A tryptophan on a helix was the most distinctive residue of this site on a GNAT family acetyltransferase from Halobacteriales. The site also took in several strands and acidic loops.

Target sequence: MHDSLSVRGAGGDDARAVQRVADAACHAVYDDILGPGVVDDIIVNWYDPDRLVADDIEPDARPFLVAAVDDAVVGFVEGVPDDDEADVAHLYRIYVHPDYWGDGVGRALLDRLEAVFRDRGFDRLRVSVFAENDVGVRFYESVGFGDRRTATDEQFDTERYEYEKSPG

Starting nanobody (VHH): QVQLVEYGGGSVQAGGYLRLSCVASGSIRRFELLGWYRQAPGKERELVASILGSILLKYADSVKGRFTISRDNAKNTVYLQMNSLKPEDTAVYYCAARRNFLGPLDYWGQGTQVTVSS

The two are predicted to dock like this:
Amino acid sequence: MHDSLSVRGAGGDDARAVQRVADAACHAVYDDILGPGVVDDIIVNWYDPDRLVADDIEPDARPFLVAAVDDAVVGFVEGVPDDDEADVAHLYRIYVHPDYWGDGVGRALLDRLEAVFRDRGFDRLRVSVFAENDVGVRFYESVGFGDRRTATDEQFDTERYEYEKSPG
Amino acid sequence: QVQLVEYGGGSVQAGGYLRLSCVASGSIRRFELLGWYRQAPGKERELVASILGSILLKYADSVKGRFTISRDNAKNTVYLQMNSLKPEDTAVYYCAARRNFLGPLDYWGQGTQVTVSS
């Protein structure tokens, strides 16, 4: 883990850096699963800075955290409460710039998100990941996600794993 | 909280057409996937058509060339134009939206019945 690593709540000024991290990480993970054109569309539509601020960063109910090394944002995580189960939250997305993989950034982000959700009274954290996303699968299992279930995703003609853990 | 409501279902003779609309109470631009599913009596719910952002992602093989999905973000509406309808298209049609393309948070409408008579 980097000595200068910090994790904090995201602000509006972080949105472009979040977009840059997502662009690098999503292409690294999803190009072979979804194709680079689909990934480009994901970045354009869901990491547009103004949309990201309004829909994801500013709402208090959706914790959005960034990881910084030497004041540069290198990763982010977002969580969201489940709509139906009061004690359940979801790890909505977590991405780390590929240059920082294996340096403990993802674990630091997740640990902080878990603390936020535990303080808010959530007992369970869930995540979904494409079965073909080997990096994501290895990460989630390494940080204590279990109870793996397999679901077919008809929209992408692929399988997803769904995992659960208790916030630590 | 977003709610989805389907409109435009009904009964039509084979060869006819219908246009379904799905109106959201909030902004549909916040959803990464938008789509239409259907469930015929005694069958599992199946994907009919979907859009990922601005990209037409998928049509079921059984509807290709006959159905067209589209969206109008200004009206918070997703459409399904259904042409050359067949009795096999008889089903309840559901609008669905997903905020994250990975799931698991899917939002569903209540459904609208489409009945195609031979």

Numbering runs sequentially along each chain, without an antibody scheme. All structures and binding outcomes were computed rather than measured.

## Candidate 1: Asn100Ile

The Asn100Ile form of the binder was predicted to grip the target more tightly than the start. This CDR3 residue gave up a hydrogen bond to the backbone of target Tyr92 but still lay against that tyrosine as the pose shifted, suggesting that a nonpolar side chain suited the spot. This became the working design.

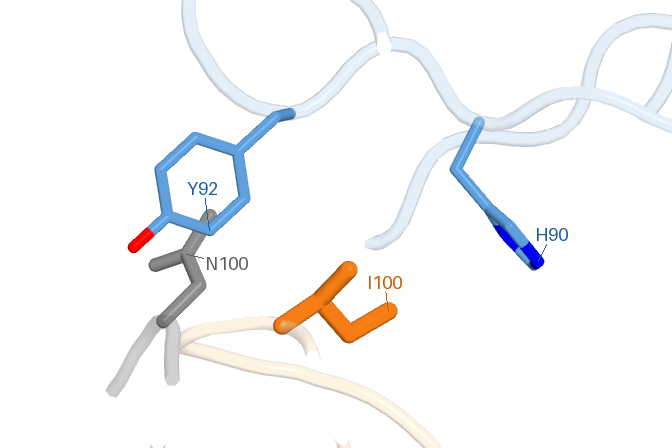
Asn100Ile, with the old side chain gray, the new one orange, and target His90 and Tyr92 blue. Dashes in these pictures mark polar contacts in a single prediction; the text follows the consensus of the predictions, so the two can differ.

## Candidate 2: Gly103Arg

With Gly103Arg in CDR3, modelled binding was far weaker than the working design's. Like glycine, arginine only grazed target Ser128 and Arg160, and the pose moved. Bulk and positive charge were probably unwelcome beside a target arginine. Glycine stayed.

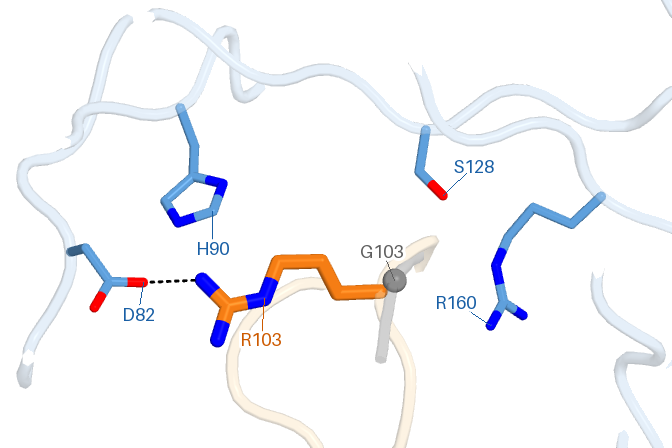
Gly103Arg with target Asp82, His90, Ser128 and Arg160.

## Candidate 3: Ile100Leu

According to the structural model, Ile100Leu increased binding. Leucine kept the contact with target Tyr92 and also reached target His90. It branches farther from the backbone than isoleucine, which may have fitted it better to these rings. Leu100 was carried into the working design.

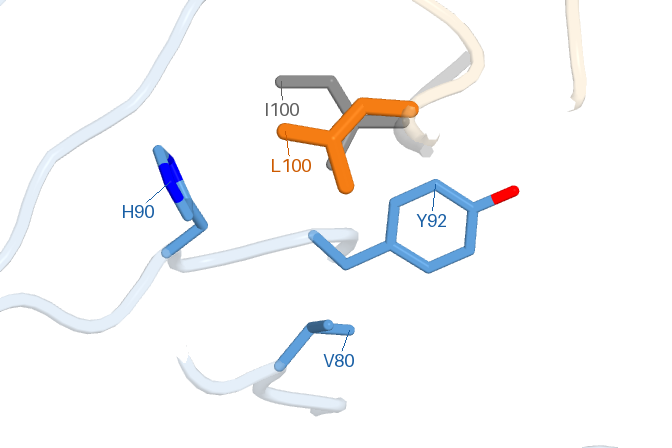
Ile100Leu with target Val80, His90 and Tyr92.

## Candidate 4: Leu52Ile

Leu52Ile pushed predicted binding downward. This CDR2 leucine had rested against target Trp46, Gln155 and Phe156, whereas isoleucine kept only the aromatic partners. The two side chains are similarly hydrophobic, so shape was the likely cause. The edit was dropped.

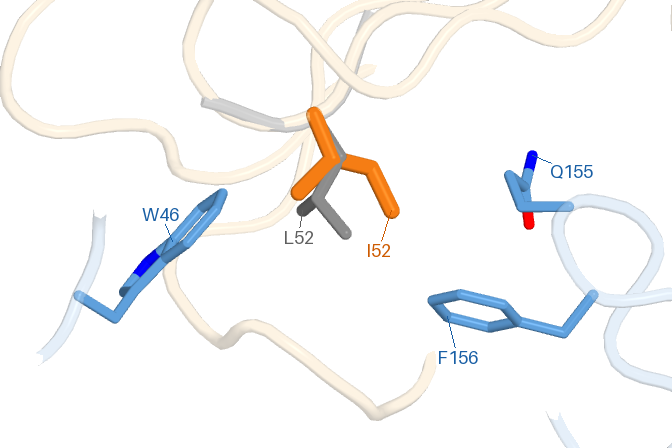
Leu52Ile with target Trp46, Gln155 and Phe156.

## Candidate 5: Glu32Gly

The Glu32Gly form was expected to hold the target far less tightly. The CDR1 glutamate had hydrogen-bonded to target Trp46 and Tyr92, while glycine scarcely reached the tryptophan. A carboxylate can accept bonds from an indole NH and a phenolic hydroxyl, and losing it probably hurt. Glutamate was retained.

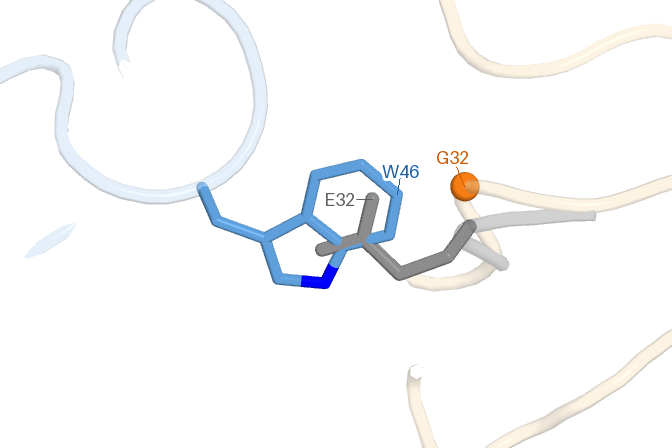
Glu32Gly with target Trp46, the old binder laid onto the new pose.

## Candidate 6: Lys58Thr

The binder carrying Lys58Thr was computed to bind much more weakly than the working design. The CDR2 lysine had lain against target Gln155, which the shorter threonine hardly met. New framework contacts with target Glu154 and Gln155 apparently did not make up for the lost reach. Lysine stayed.

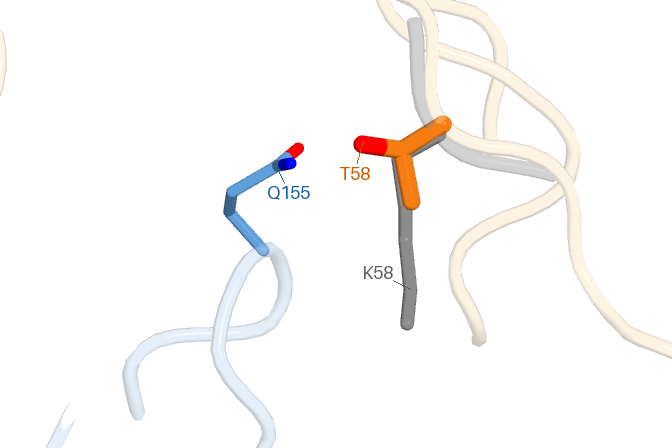
Lys58Thr with target Gln155, the old binder superimposed on the new pose.

## Candidate 7: Leu33Thr

In the model, Leu33Thr sharply decreased binding. This CDR1 position exchanged packing against target Gln155 for a hydrogen bond to it, and the binder shifted. An interface hydrogen bond must repay the cost of shedding water, so it may have been worth less than leucine's fit. The edit was discarded.

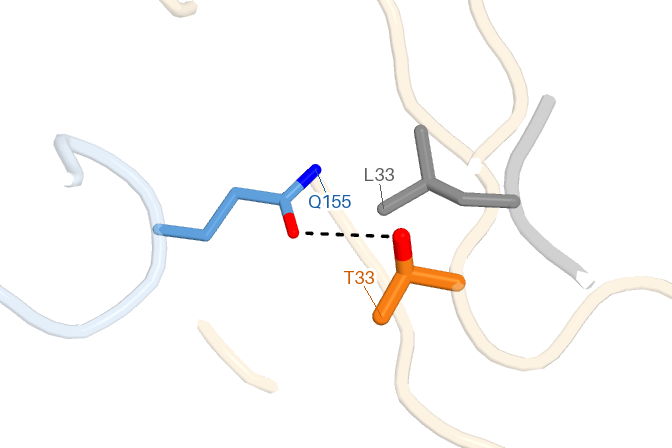
Leu33Thr with target Gln155.

## Candidate 8: Ser50Gly

Ser50Gly drove predicted binding steeply downward. Removing this CDR2 hydroxyl erased a hydrogen bond to target Gln155. The pose changed, and binder Leu52 parted from target Trp46 and Gln155, suggesting that serine helped align the surrounding contacts. It was kept.

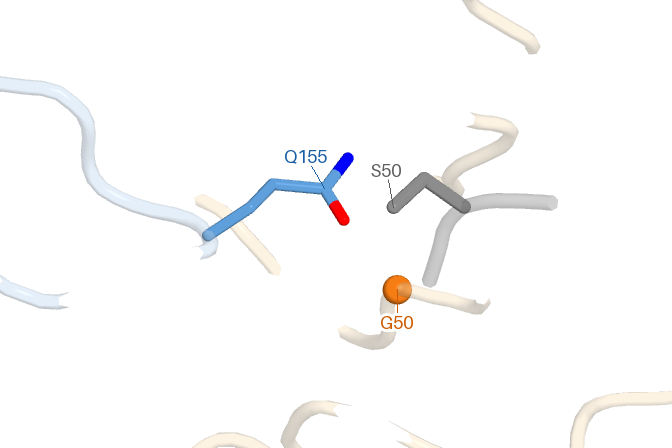
Ser50Gly with target Gln155.

## Candidate 9: Leu102Ala

The Leu102Ala form was predicted to grip about as tightly as the working design. The CDR3 leucine had covered target Ser128, Val129, Phe130, Asp153 and Arg160. In a shifted pose, alanine met target Tyr30 and Phe130 and made a backbone hydrogen bond with Arg160. New contacts from binder Arg29 may have helped offset the losses. The working design kept leucine.

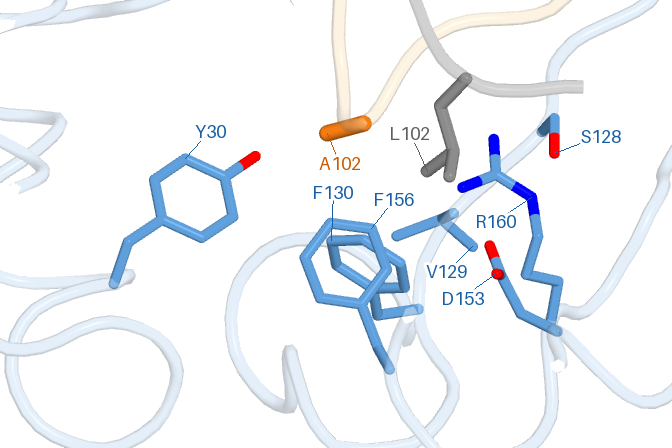
Leu102Ala with target Tyr30, Ser128, Val129, Phe130, Asp153, Phe156 and Arg160.

## Candidate 10: Leu56Ser

With Leu56Ser, modelled binding fell far below that of the working design. The CDR2 leucine had nestled against target Val38 and Trp46 and made a backbone hydrogen bond with target Gln155. Serine held no lasting contact and the pose moved, presumably because it was too small and polar for this hydrophobic patch. Leucine remained.

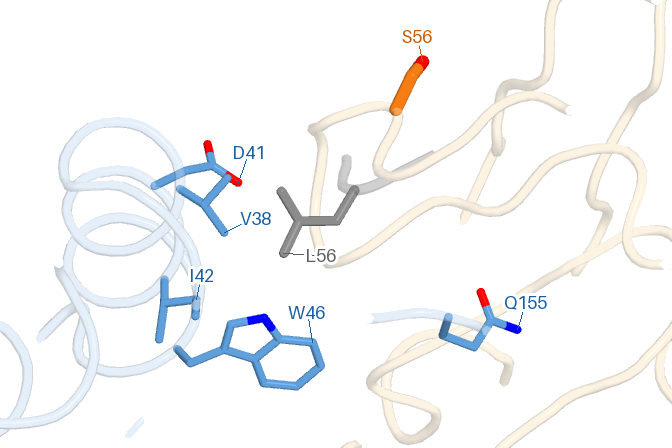
Leu56Ser with target Val38, Asp41, Ile42, Trp46 and Gln155.

## Candidate 11: Glu32Tyr

According to the model, Glu32Tyr decreased binding. Tyrosine leaned on target Trp46 and Tyr92 without reproducing glutamate's hydrogen bonds. The penalty was milder than with glycine, so packing seemed a partial substitute for those bonds. The edit was not adopted.

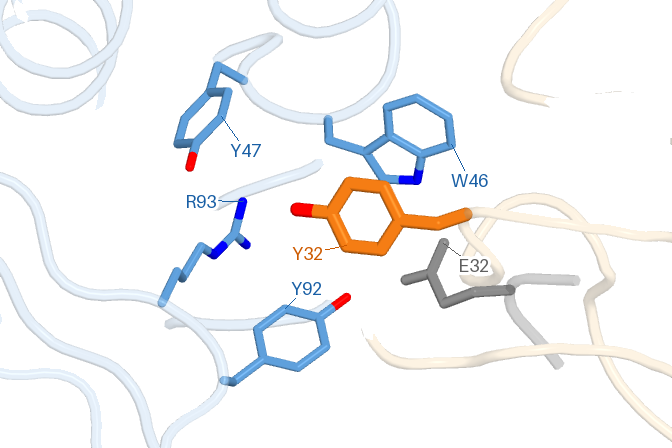
Glu32Tyr with target Trp46, Tyr47, Tyr92 and Arg93.

## Candidate 12: Arg99Ser

Arg99Ser sent computed binding sharply downward. Although close to the positive target Arg62, this CDR3 arginine had formed a salt bridge with target Asp83 and a hydrogen bond to the backbone of target Pro81. Serine bonded to target Tyr92 instead, and in the altered pose binder Arg30 also lost its bridge to Asp83. Releasing this acidic loop was probably costly, and arginine stayed.

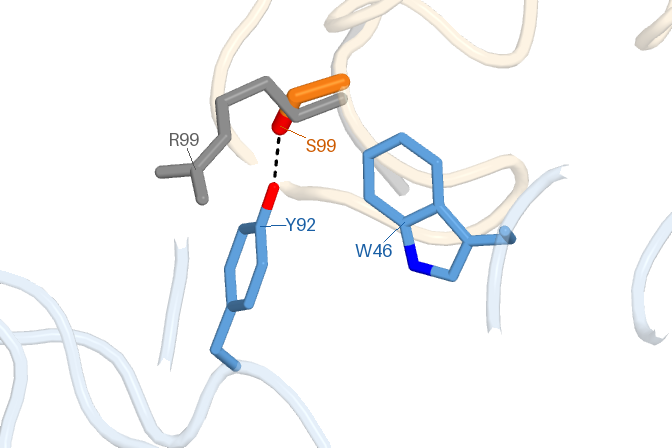
Arg99Ser with target Trp46 and Tyr92, the old binder laid onto the new pose.

## Candidate 13: Phe101Trp

The Phe101Trp form was expected to grip less tightly. In CDR3, tryptophan preserved phenylalanine's contacts with target Ile42, Trp46, Tyr92 and Phe156 and added Phe130, so the contacts did not explain the decline. Phenylalanine was retained.

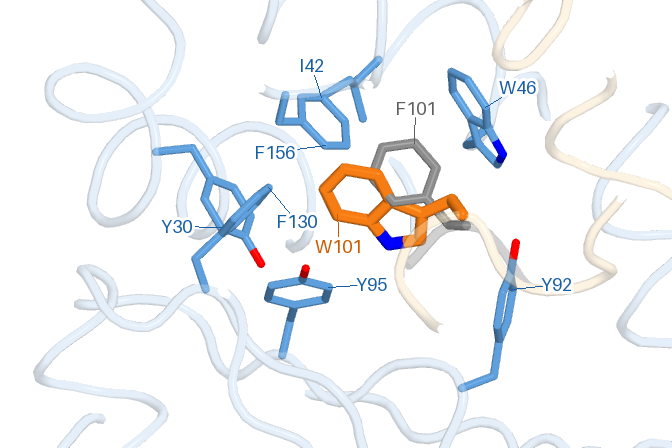
Phe101Trp with target Tyr30, Ile42, Trp46, Tyr92, Tyr95, Phe130 and Phe156.

## Candidate 14: Leu52Phe

The Leu52Phe binder was predicted to bind far more weakly than the working design. The ring kept leucine's partners and added target Ile42, but binder Glu32 lost its bond to target Trp46, and binder Arg30 its bridge to target Asp83. Together with the isoleucine result, this suggested a space fitted to leucine's size and shape. The edit was dropped.

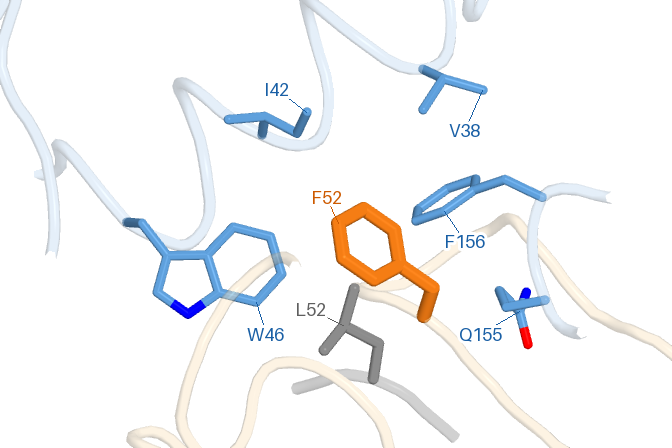
Leu52Phe with target Val38, Ile42, Trp46, Gln155 and Phe156.

## Candidate 15: Ser50Arg

In the structural model, Ser50Arg greatly decreased binding. In place of serine's bond to target Gln155, arginine bonded to that residue's backbone and pressed against it and target Phe156. The pose shifted, and binder Leu52 again lost Gln155. Since glycine also fared badly, the position seemed to need a small polar group. Serine stayed.

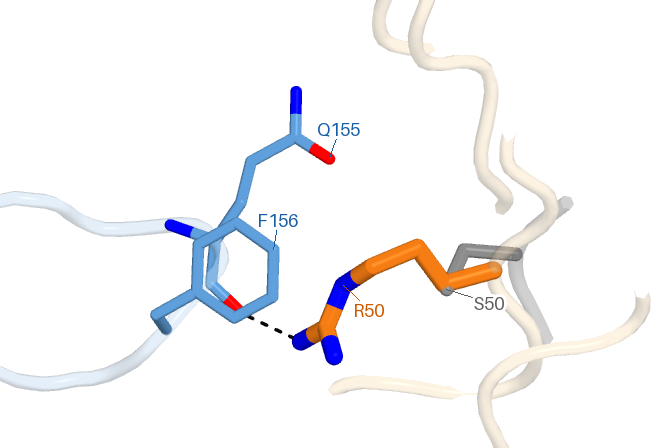
Ser50Arg with target Gln155 and Phe156, the old binder superimposed on the new pose.

## Candidate 16: Arg99Asn

Arg99Asn pushed predicted binding far downward. Asparagine only brushed target Tyr92 and lost the links to target Pro81 and Asp83. As with serine, the pose moved and binder Arg30 let go of Asp83, pointing to a need for arginine's length and charge. The edit was rejected.

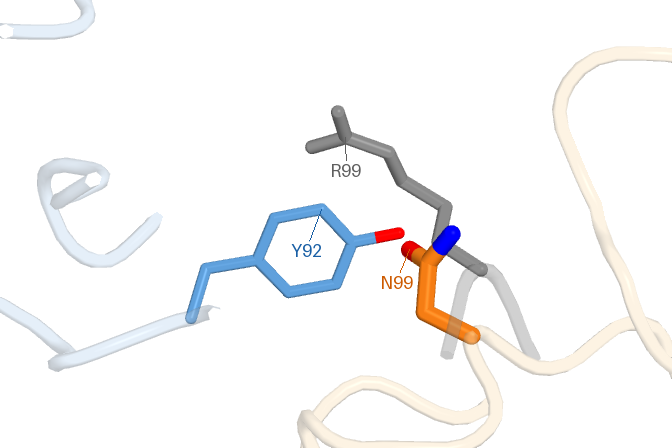
Arg99Asn with target Tyr92, the old binder laid onto the new pose.

## What the predictions favored

The best design was candidate 3, which differed from the start only by Asn100Leu and was predicted to bind far more strongly, with a confidently modelled interface.

Final sequence: QVQLVEYGGGSVQAGGYLRLSCVASGSIRRFELLGWYRQAPGKERELVASILGSILLKYADSVKGRFTISRDNAKNTVYLQMNSLKPEDTAVYYCAARRLFLGPLDYWGQGTQVTVSS

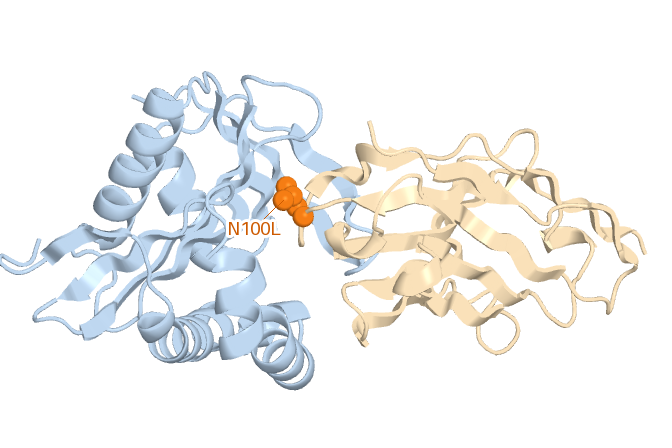
The final complex, with the target pale blue, the binder pale orange and the side chain changed by Asn100Leu as orange spheres.

The predictions favored a hydrophobic center of well-matched shapes: binder Leu100 against target His90 and Tyr92, binder Phe101 and Leu52 against target Trp46 and Phe156, and binder Leu56 against target Val38 and Trp46. Leucine was preferred over isoleucine at both binder positions 52 and 100.

Around that center, they favored a hydrogen-bond acceptor, binder Glu32, for target Trp46 and Tyr92, and a long positive side chain, binder Arg99, for target Asp83. Target Gln155 was best served by the small hydroxyl of binder Ser50, with packing from binder Leu33 and Lys58. Binder position 102 was more forgiving and accepted alanine.

On the binder, the predictions argued against larger rings at 52 and 101, arginine at 50 or 103, tyrosine at 32, and shorter side chains at 32, 33, 50, 56, 58 and 99. They favored side chains that fitted their own patch of the target while leaving the surrounding contacts in place.